# A nanobody against HPr kinase/phosphorylase

The target was HPr kinase/phosphorylase from *Brevundimonas*.

Target sequence, possibly a single domain: MAAVHATVAARSAPFGWGGVALIGKPGCGKSDLLLRLLDAGWRLVADDYAEIFLSAGRLYAQAPPAVAGRMEVRGLGIVPRSPLPLARLVLAVTCDQGSPERLPEPERLSLSGGSLPLIRLSPLEASAPARVAAAFDRFRSGMD

Starting nanobody, numbered sequentially rather than by an antibody scheme: EVQLVESGGGLVQAGGSLRLSCVASGITIDDRPRAWYRQPPGNERDWVATIVEERIFYADSVKGRFTVSRDNAKNTLYLQMNSLEPEDTATYYCWDNQEDIWGQGTLVTVSS

A model of the two together, with the target as the first chain:
């Protein structure tokens, strides 16, 4: 199972734990957003690389074994975190510093043989965790 | 309330086999995500296998030797371990995604 360059945090949903895949180059603020999500009660699934696979039309994510339970925190190095072993992916989020205020067209990301709703945001904005949570709630409601 | 209880561990010689069971109560074992992990003495938990709906994934170290199965009528998840090696010595845990819970573990000791 090949690793994808993504960070995954999870929140409880009626079907179990639902995940958000954070995608972006190093330095985009992805790890900072992850930390703020965790502080807001989300669970860590994978930092930096995730194993993502399709099963019965659903996408799932887990950490590669070599990095499970580890998270890089700027200024502190690698710290251990109690991870959630696996989550069903609900949406993907990518860094976007170019068009933050437009009414965006619906987008999807093709990933590992399936697809996810995709939203774009700047991870460093104060509202980013709240917008991830709002998007999570919107998209999980259409899932079984 | 919700509980997972592992059993079937014990002492076995290298090359031997064991079958571990994970019996659930308070939740139903069906197509929802479940996993086996193991914790070698003095080390962190290592992933062994994941079952999600119709797909089963194994760690490279156990592929071809370990098999996961489930019996929905008995609300039980199994781990069949063949060709056991001393490196397989660990406490084995099952995990449930919906409640993010673990069993208490069952110890497997493989002697050379």
């Amino acid at each position: 199972m090949a690793a994808v360059h993504a960070t995954v945090a999870a929140r409880s949903a009626p079907f179990g734990w639902g995940g958000v895949a954070l995608i972006g180059k190093p330095g985009c603020g992805k790890s900072d957003l992850l930390l703020r999500l965790l502080d807001a009660g989300w669970r860590l699934v994978a930092d930096d690389y995730a194993e993502i696979f399709l099963s019965a039309g659903r996408l799932y994510a887990q950490a590669p074994p070599a990095v499970a339970g580890r998270m890089e925190v700027r200024g502190l190095g690698i710290v251990p975190r109690s991870p959630l072993p696996l989550a069903r992916l609900v949406l993907a989020v990518t860094c976007d510093q170019g068009s933050p205020e437009r009414l965006p067209e619906p987008e999807r990301l093709s990933l590992s043989g399936g697809s996810l709703p995709l939203i774009r945001l700047s991870p460093l904005e104060a509202s980013a965790p709240a917008r991830v949570a709002a998007a999570f709630d919107r998209f999980r409601s259409g899932m079984d | 309330e919700v509980q997972l209880v592992e059993s079937g561990g014990g002492l076995v010689q290298a090359g031997g086999s064991l079958r571990l069971s994970c019996v659930a109560s308070g939740i139903t074992i069906d197509d929802r995500p479940r996993a086996w992990y193991r914790q070698p003495p003095g080390n962190e938990r290592d992933w062994v296998a994941t079952i999600v709906e119709e797909r089963i994934f194994y760690a490279d170290s156990v592929k071809g030797r370990f098999t996961v199965s489930r019996d929905n009528a008995k609300n039980t998840l199994y781990l069949q371990m063949n060709s056991l090696e001393p490196e397989d010595t660990a406490t084995y845990y099952c995990w449930d995604n919906q409640e993010d819970i673990w069993g208490q573990g069952t110890l497997v000791t493989v002697s050379s």

All structures and binding effects described here were predicted, not measured.

## Step 1: D100E

D100E lengthened Asp100 in the binder's CDR3, which lay against target Trp17 and Leu84 and formed a salt bridge with Arg43. After this mutation, predicted affinity was lower, and the starting design was kept. The variant could not be placed reliably on the target. Since glutamate preserves the charge, side-chain length probably mattered here.

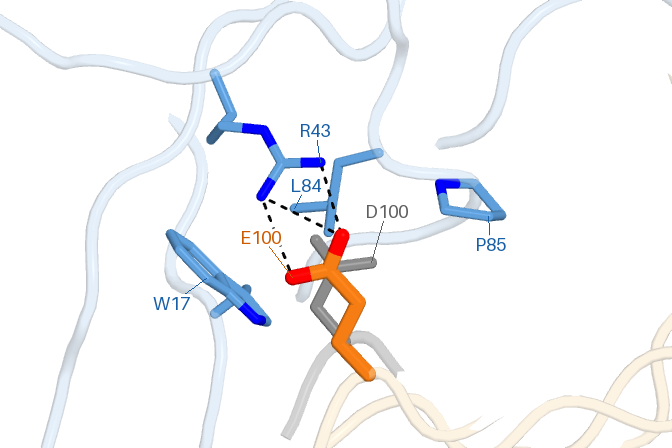
D100E beside target Trp17, Arg43 and Leu84, with the old side chain gray, the new one orange and target residues blue. Here and below, any dashes link polar atoms that lie close in one sampled model; the discussion ignores those that don't recur across predictions.

## Step 2: W95M

W95M replaced the CDR3 tryptophan that rested on the target's loop residues Pro85 and Leu86. The prediction placed it below the starting design, and it was dropped. No dependable binding geometry emerged. A flexible methionine may have been a poor substitute for a broad, rigid ring on this nonpolar patch.

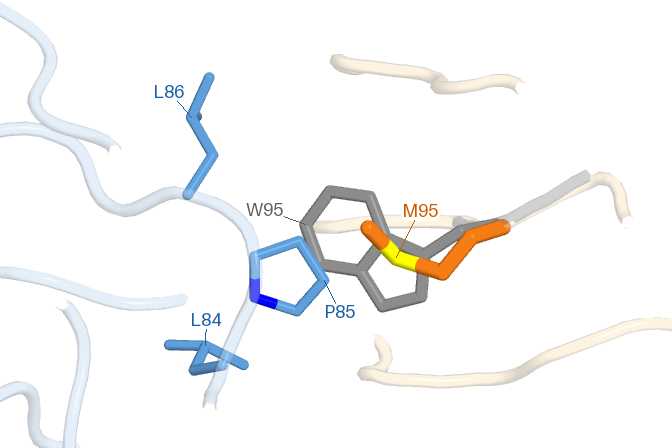
W95M, overlaid on the earlier design's pose, with target Leu84, Pro85 and Leu86.

## Step 3: R55F

R55F put an aromatic ring in place of CDR2 Arg55, which hydrogen-bonded to the backbone of target Leu54. In the calculations it appeared to compromise binding, and it was not kept. The complex was too uncertain to interpret, although a phenylalanine side chain could not have supplied that hydrogen bond.

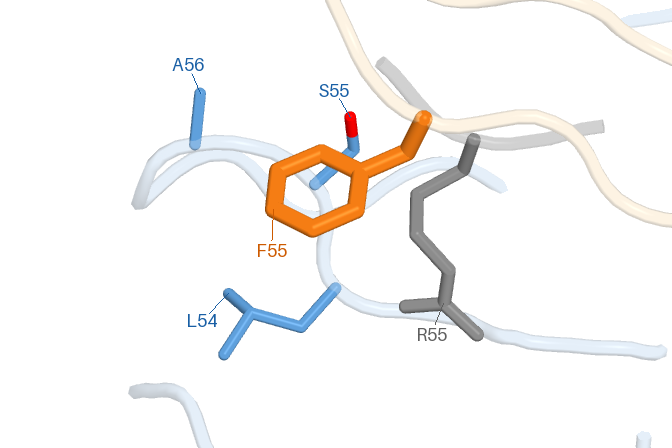
R55F near target Leu54, Ser55 and Ala56.

## Step 4: N97W

N97W enlarged CDR3 Asn97, whose contact was a hydrogen bond to the backbone of target Leu86. The binder ended up with far better predicted binding and became the best design so far.

Trp97 still bonded to that backbone, while lying against target Phe15, Gly16, Trp17, Leu86 and Arg88. Its own backbone bonded to target Trp17, and binder Trp47 gained contact with target Gln62. The likely advantage was that tryptophan combines a hydrogen-bond donor with a large ring, preserving the polar link while covering surface that asparagine could not reach.

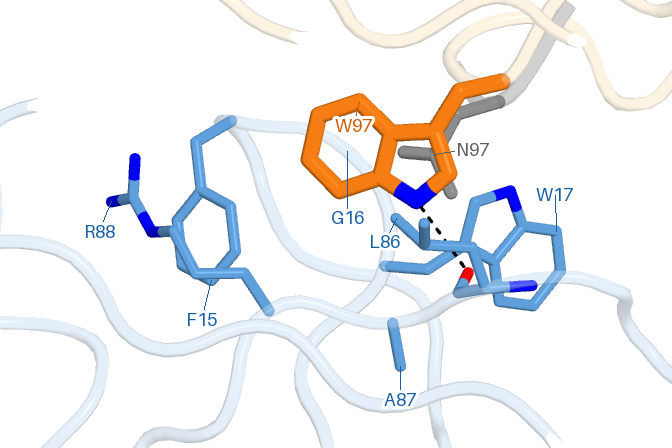
N97W among target Phe15, Gly16, Trp17, Leu86 and Arg88.

## Step 5: E53D/F57L/D100Y

E53D/F57L/D100Y altered two CDR2 residues and Asp100, the partner of target Arg43. Binder Glu53 had hydrogen-bonded to target Ser55 and Tyr60, touched Ala56 and paired with Arg58, while binder Phe57 had leaned on target Met1 and Phe53. After these mutations, computed affinity was far lower, and the set was discarded. No reliable complex was obtained. Losing the charge at position 100 was a plausible cause, but it was not tested separately.

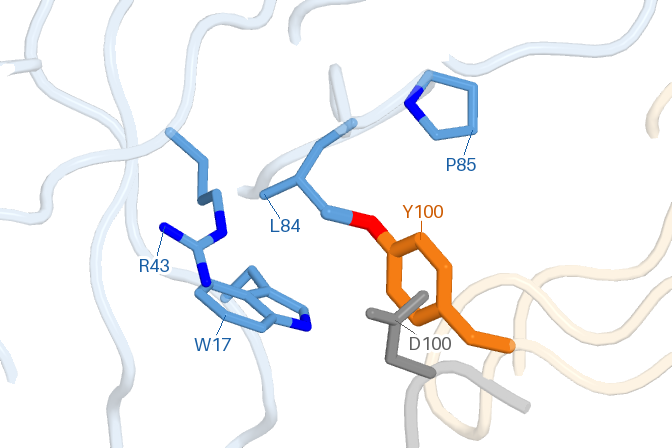
D100Y with target Trp17, Arg43, Leu84 and Pro85.

## Step 6: P33I/V52I/W95A

P33I/V52I/W95A changed a residue in each CDR. Binder Pro33 had touched target Tyr60 and Leu86, and binder Trp95 had covered target Pro85 and Leu86. Binder Val52 had sat against target Phe53 and Tyr60, its backbone bonded to Ser55. Modelling put the variant far below the best design so far, which stood. Its position on the target was unresolved. Crowding near target Tyr60 or removal of the tryptophan ring could each have contributed.

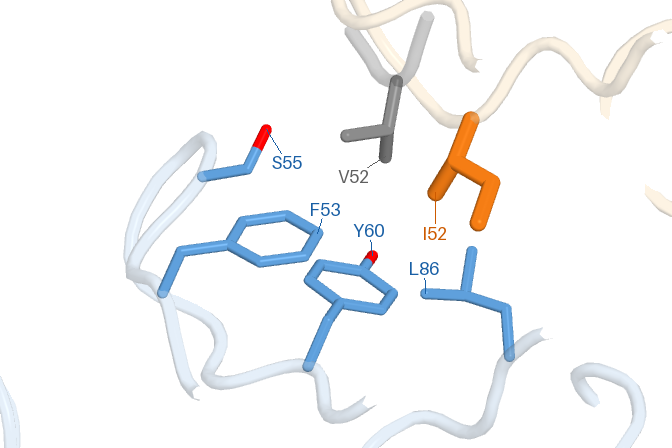
V52I beside target Phe53, Ser55, Tyr60 and Leu86.

## Step 7: R55L

R55L replaced binder Arg55, which now touched target Ser55 as well as bonding to the Leu54 backbone. By prediction, it appeared to weaken binding, so arginine stayed. Leu55 kept the contact with target Ser55 but lost the hydrogen bond, apparently with nothing in this design to compensate.

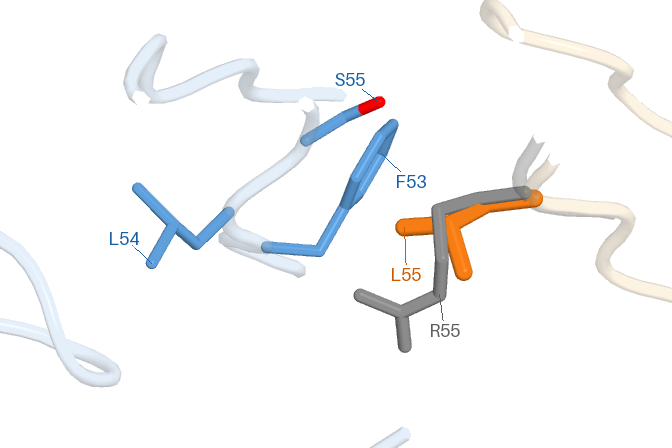
R55L near target Phe53, Leu54 and Ser55.

## Step 8: T50V/F57I/D100E

T50V/F57I/D100E removed the hydroxyl of CDR2 Thr50, a residue hydrogen-bonded to target Gln62. It also replaced the ring beside target Met1 and Phe53 and lengthened the acid facing Arg43. The binder came out far worse in the prediction, and none of the mutations was kept. No trustworthy arrangement was found. D100E had been unfavorable alone and probably shared the blame.

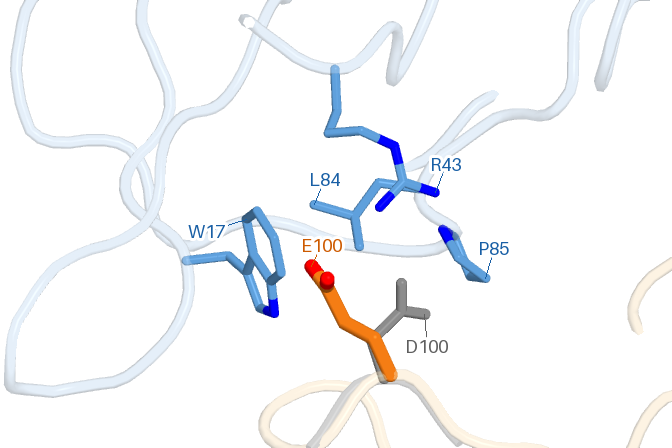
D100E, overlaid on the earlier design's pose, with target Trp17, Arg43 and Leu84.

## Step 9: F57Y

F57Y added a hydroxyl to binder Phe57, the neighbor of target Met1 and Phe53. After the mutation, modelled affinity was lower, and phenylalanine was retained. Tyr57 kept both contacts and added a hydrogen bond to the target's Leu54 backbone, while binder Glu53 lost its packing against target Ser55. The new bond may not have repaid that loss and the cost of stripping water from the hydroxyl.

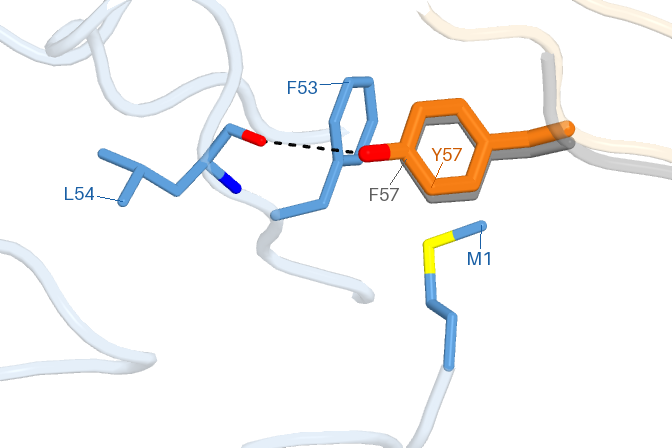
F57Y with target Met1, Phe53 and Leu54.

## Step 10: T50N/E53K/F57A

T50N/E53K/F57A changed the CDR2 residues that bonded to target Gln62, paired with Arg58 and lay on Met1 and Phe53, respectively. The calculation placed it about level with the best design so far, which was kept.

Binder Asn50 still bonded to target Gln62. Binder Lys53 touched target Ala56 but brought a like charge near Arg58, and binder Ala57 made no steady contact. Binder Arg55 traded its hydrogen bond for contact with target Phe53, while binder Trp47 and Trp102 lost touch with target Gln62 and Pro85, respectively. The contacts did not explain why these losses cost so little.

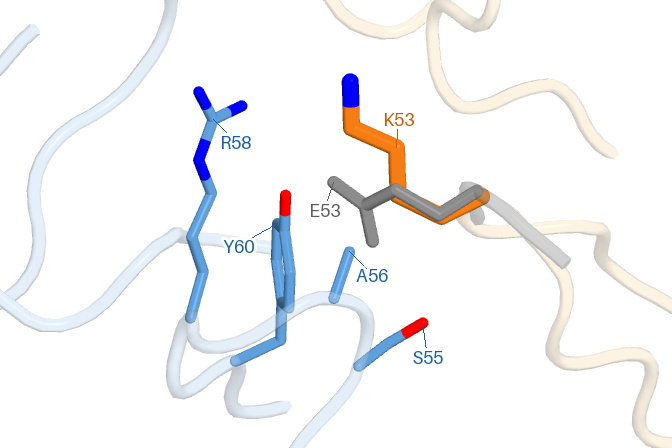
E53K beside target Ser55, Ala56, Arg58 and Tyr60.

## Step 11: R34Y/W97N/Q98R

R34Y/W97N/Q98R removed the binder tryptophan that spanned target Phe15, Trp17 and Leu86. It also changed CDR1 Arg34, which had no steady contact, and CDR3 Gln98, which grazed target Phe15, Gly16 and Trp17. In the model the combination appeared roughly neutral, and it was not adopted.

Asn97 retained only the bond to the target's Leu86 backbone. Binder Tyr34 made no lasting contact, and binder Arg98 brushed target Pro14, Gly16 and Trp17. Given step 4, these two mutations may have offset the missing ring, though the contacts did not show how.

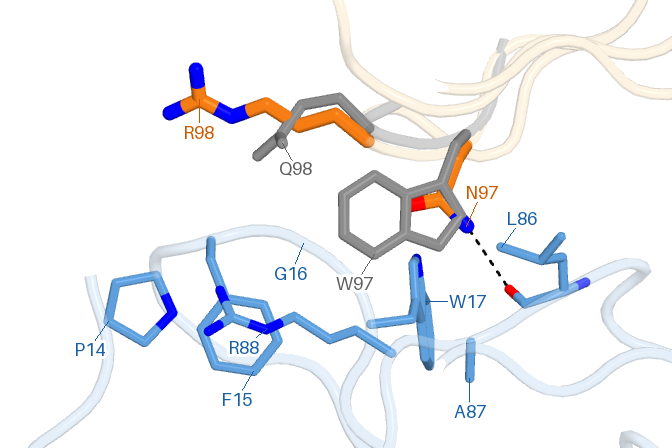
W97N/Q98R with target Pro14, Phe15, Gly16, Trp17 and Leu86.

## Step 12: P33M/E53L/W97Q

P33M/E53L/W97Q replaced the binder's proline beside target Tyr60 and Leu86, its acid paired with Arg58, and its ring against Phe15 and Trp17. The variant ended up with far worse computed binding and was set aside. Its placement was too doubtful to reveal a cause. Other changes at positions 53 and 97 had been tolerated in combination, which cast some suspicion on the loss of the rigid proline.

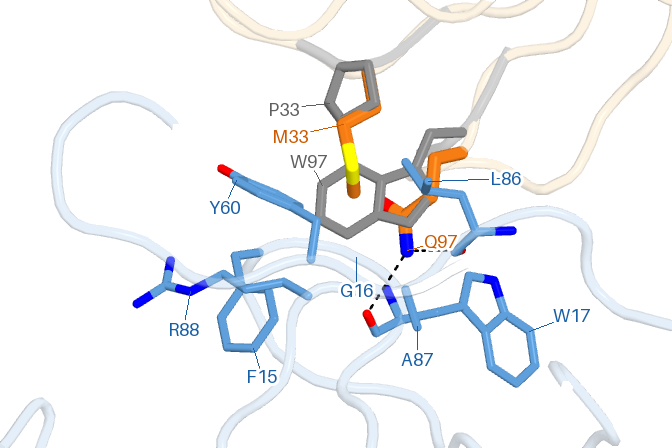
W97Q and P33M with target Phe15, Trp17, Tyr60, Leu86 and Arg88.

## Step 13: E53I/F57Y/D100L

E53I/F57Y/D100L made the binder's partners for target Arg58 and Arg43 nonpolar and put tyrosine in place of the ring beside target Met1 and Phe53. After these mutations, expected affinity was far lower, and the best design so far stood. No convincing complex resulted. Neither aliphatic residue could form a salt bridge, which may have compounded the penalty seen for F57Y alone.

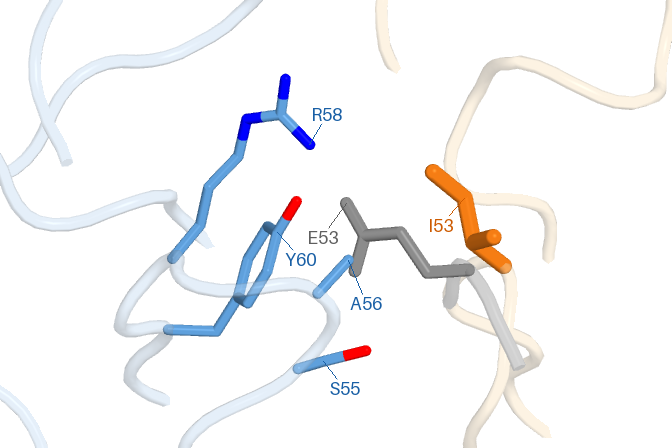
E53I near target Ser55, Ala56, Arg58 and Tyr60.

## Step 14: F57L

F57L, now made alone, reduced the binder side chain that met target Met1 and Phe53. The prediction placed it above the best design so far, and it was carried forward with N97W. Leu57 touched the same residues, so the contacts offered no clear explanation. A smaller nonpolar group may simply have fitted more comfortably.

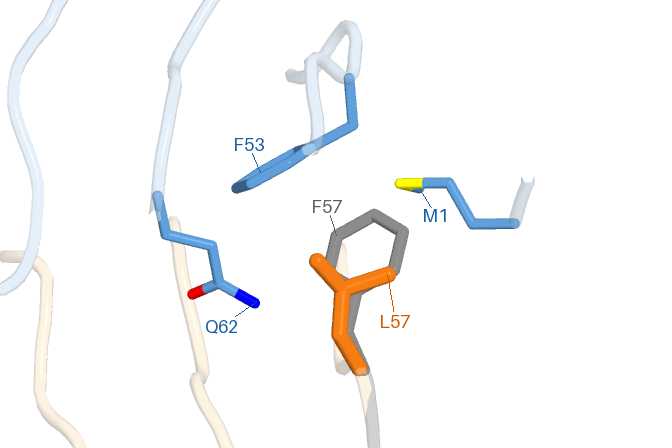
F57L with target Met1, Phe53 and Gln62.

## Step 15: D30G/E53D/Q98R

D30G/E53D/Q98R shortened binder Glu53, which engaged target Ser55, Ala56, Arg58 and Tyr60. It also replaced CDR1 Asp30, which had no steady contact, and binder Gln98, which skimmed target Pro14 through Trp17. According to the calculations, the set appeared to boost binding, and all three mutations were kept.

Binder Asp53 held on to target Ser55 and Ala56 but lost Tyr60 and the Arg58 salt bridge. Binder Arg98 hydrogen-bonded to the backbone of target Pro14, while binder Gly30 found no stable partner. Arginine's reach may have helped, although no single mutation could be credited.

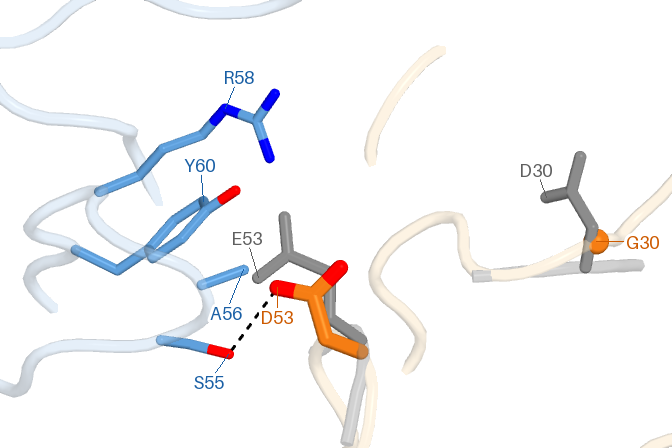
E53D and D30G, with target Ser55, Ala56, Arg58 and Tyr60.

## Step 16: R34H/D53N/R55L

R34H/D53N/R55L replaced three charged binder residues. Arg34 had no steady contact, Asp53 met target Ser55 and Ala56, and Arg55 bonded to the target's Leu54 backbone. The binder ended up with better predicted binding and became the best design so far.

Binder Asn53 preserved the aspartate's contacts without its charge, and His34 made no persistent contact. Binder Leu55 lost the hydrogen bond but lay against both target Phe53 and Ser55. It had lacked the Phe53 contact in step 7, so the value of leucine may have depended on its altered neighbors, or the other mutations may have outweighed its cost.

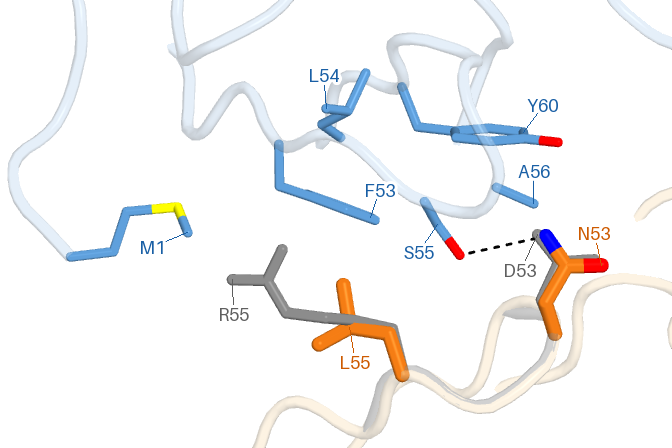
D53N/R55L beside target Phe53, Leu54, Ser55 and Ala56.

## Step 17: L57V/W95L/D100E

L57V/W95L/D100E trimmed the binder side chains resting on target Phe53 and on Pro85 and Leu86, and extended the acid beside Trp17, Leu84 and Arg43. After these mutations, predicted affinity was far lower, and they were rejected.

Binder Val57 only grazed target Met1, and binder Leu95 reached target Pro85 but not Leu86. Binder Glu100 kept the salt bridge but lost the aspartate's packing. Binder Tyr37 left target Pro85, and binder Trp97 lost target Phe15 and its backbone bond to Trp17. New contacts, from binder Trp97 to target Ala87 and from the binder's Arg98 backbone to target Trp17, apparently could not repay the looser fit.

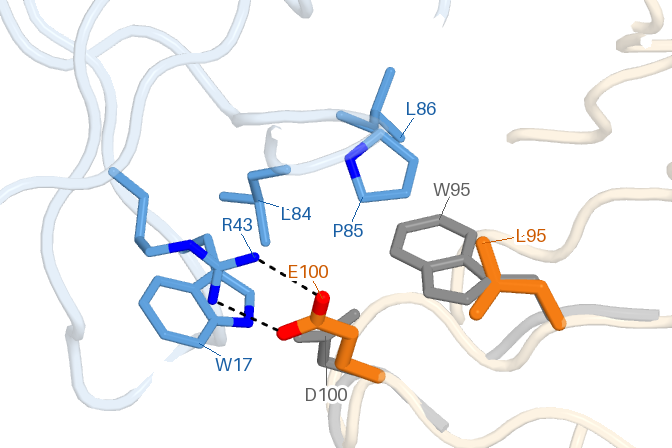
D100E and W95L with target Trp17, Arg43, Leu84, Pro85 and Leu86.

## The resulting design

The best design overall came from step 16: EVQLVESGGGLVQAGGSLRLSCVASGITIGDRPHAWYRQPPGNERDWVATIVNELILYADSVKGRFTVSRDNAKNTLYLQMNSLEPEDTATYYCWDWREDIWGQGTLVTVSS

It carried D30G/R34H/E53N/R55L/F57L/N97W/Q98R and was predicted to bind far better than the starting nanobody, with a confidently modelled interface.

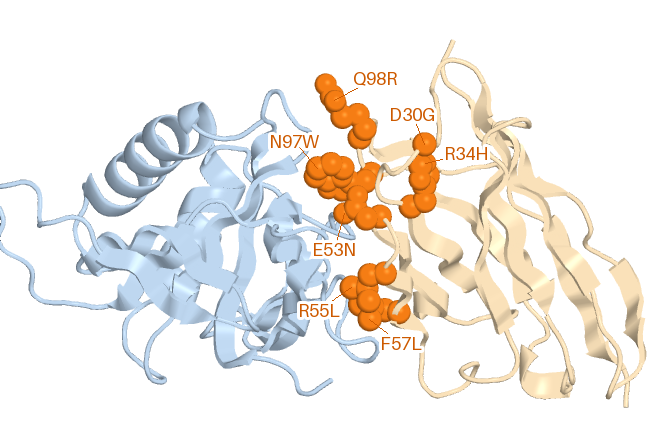
The final complex, with the target pale blue, the binder pale orange and side chains that differ from the start as orange spheres.

## What this target wants from a binder

The predictions favored broad rings and a short acid in CDR3. Tryptophan at binder position 97, spanning the target's Phe15 to Trp17 segment and Leu86, gave the clearest single gain. Position 95 favored tryptophan over target Pro85 and Leu86, and position 100 favored aspartate against Arg43. Arginine at 98 could reach the target's Pro14 backbone.

In CDR2, the predictions favored aliphatic side chains around target Phe53: valine at 52, leucine at 57 and, only alongside other mutations, leucine at 55. Small polar residues at 50 and 53 supplied hydrogen bonds to target Gln62 and Ser55, while the Arg58 salt bridge was dispensable. The unmutated binder framework also took part, with Tyr37 and Trp102 on target Pro85, Trp47 on target Gln62 and Pro65, and Glu44 paired with target Arg70.

The predictions argued against replacing binder Trp95 or Asp100, even with glutamate for the latter, and against phenylalanine at 55 or tyrosine at 57. Binder Pro33 and Val52 also seemed best left alone, although they were changed only in combinations.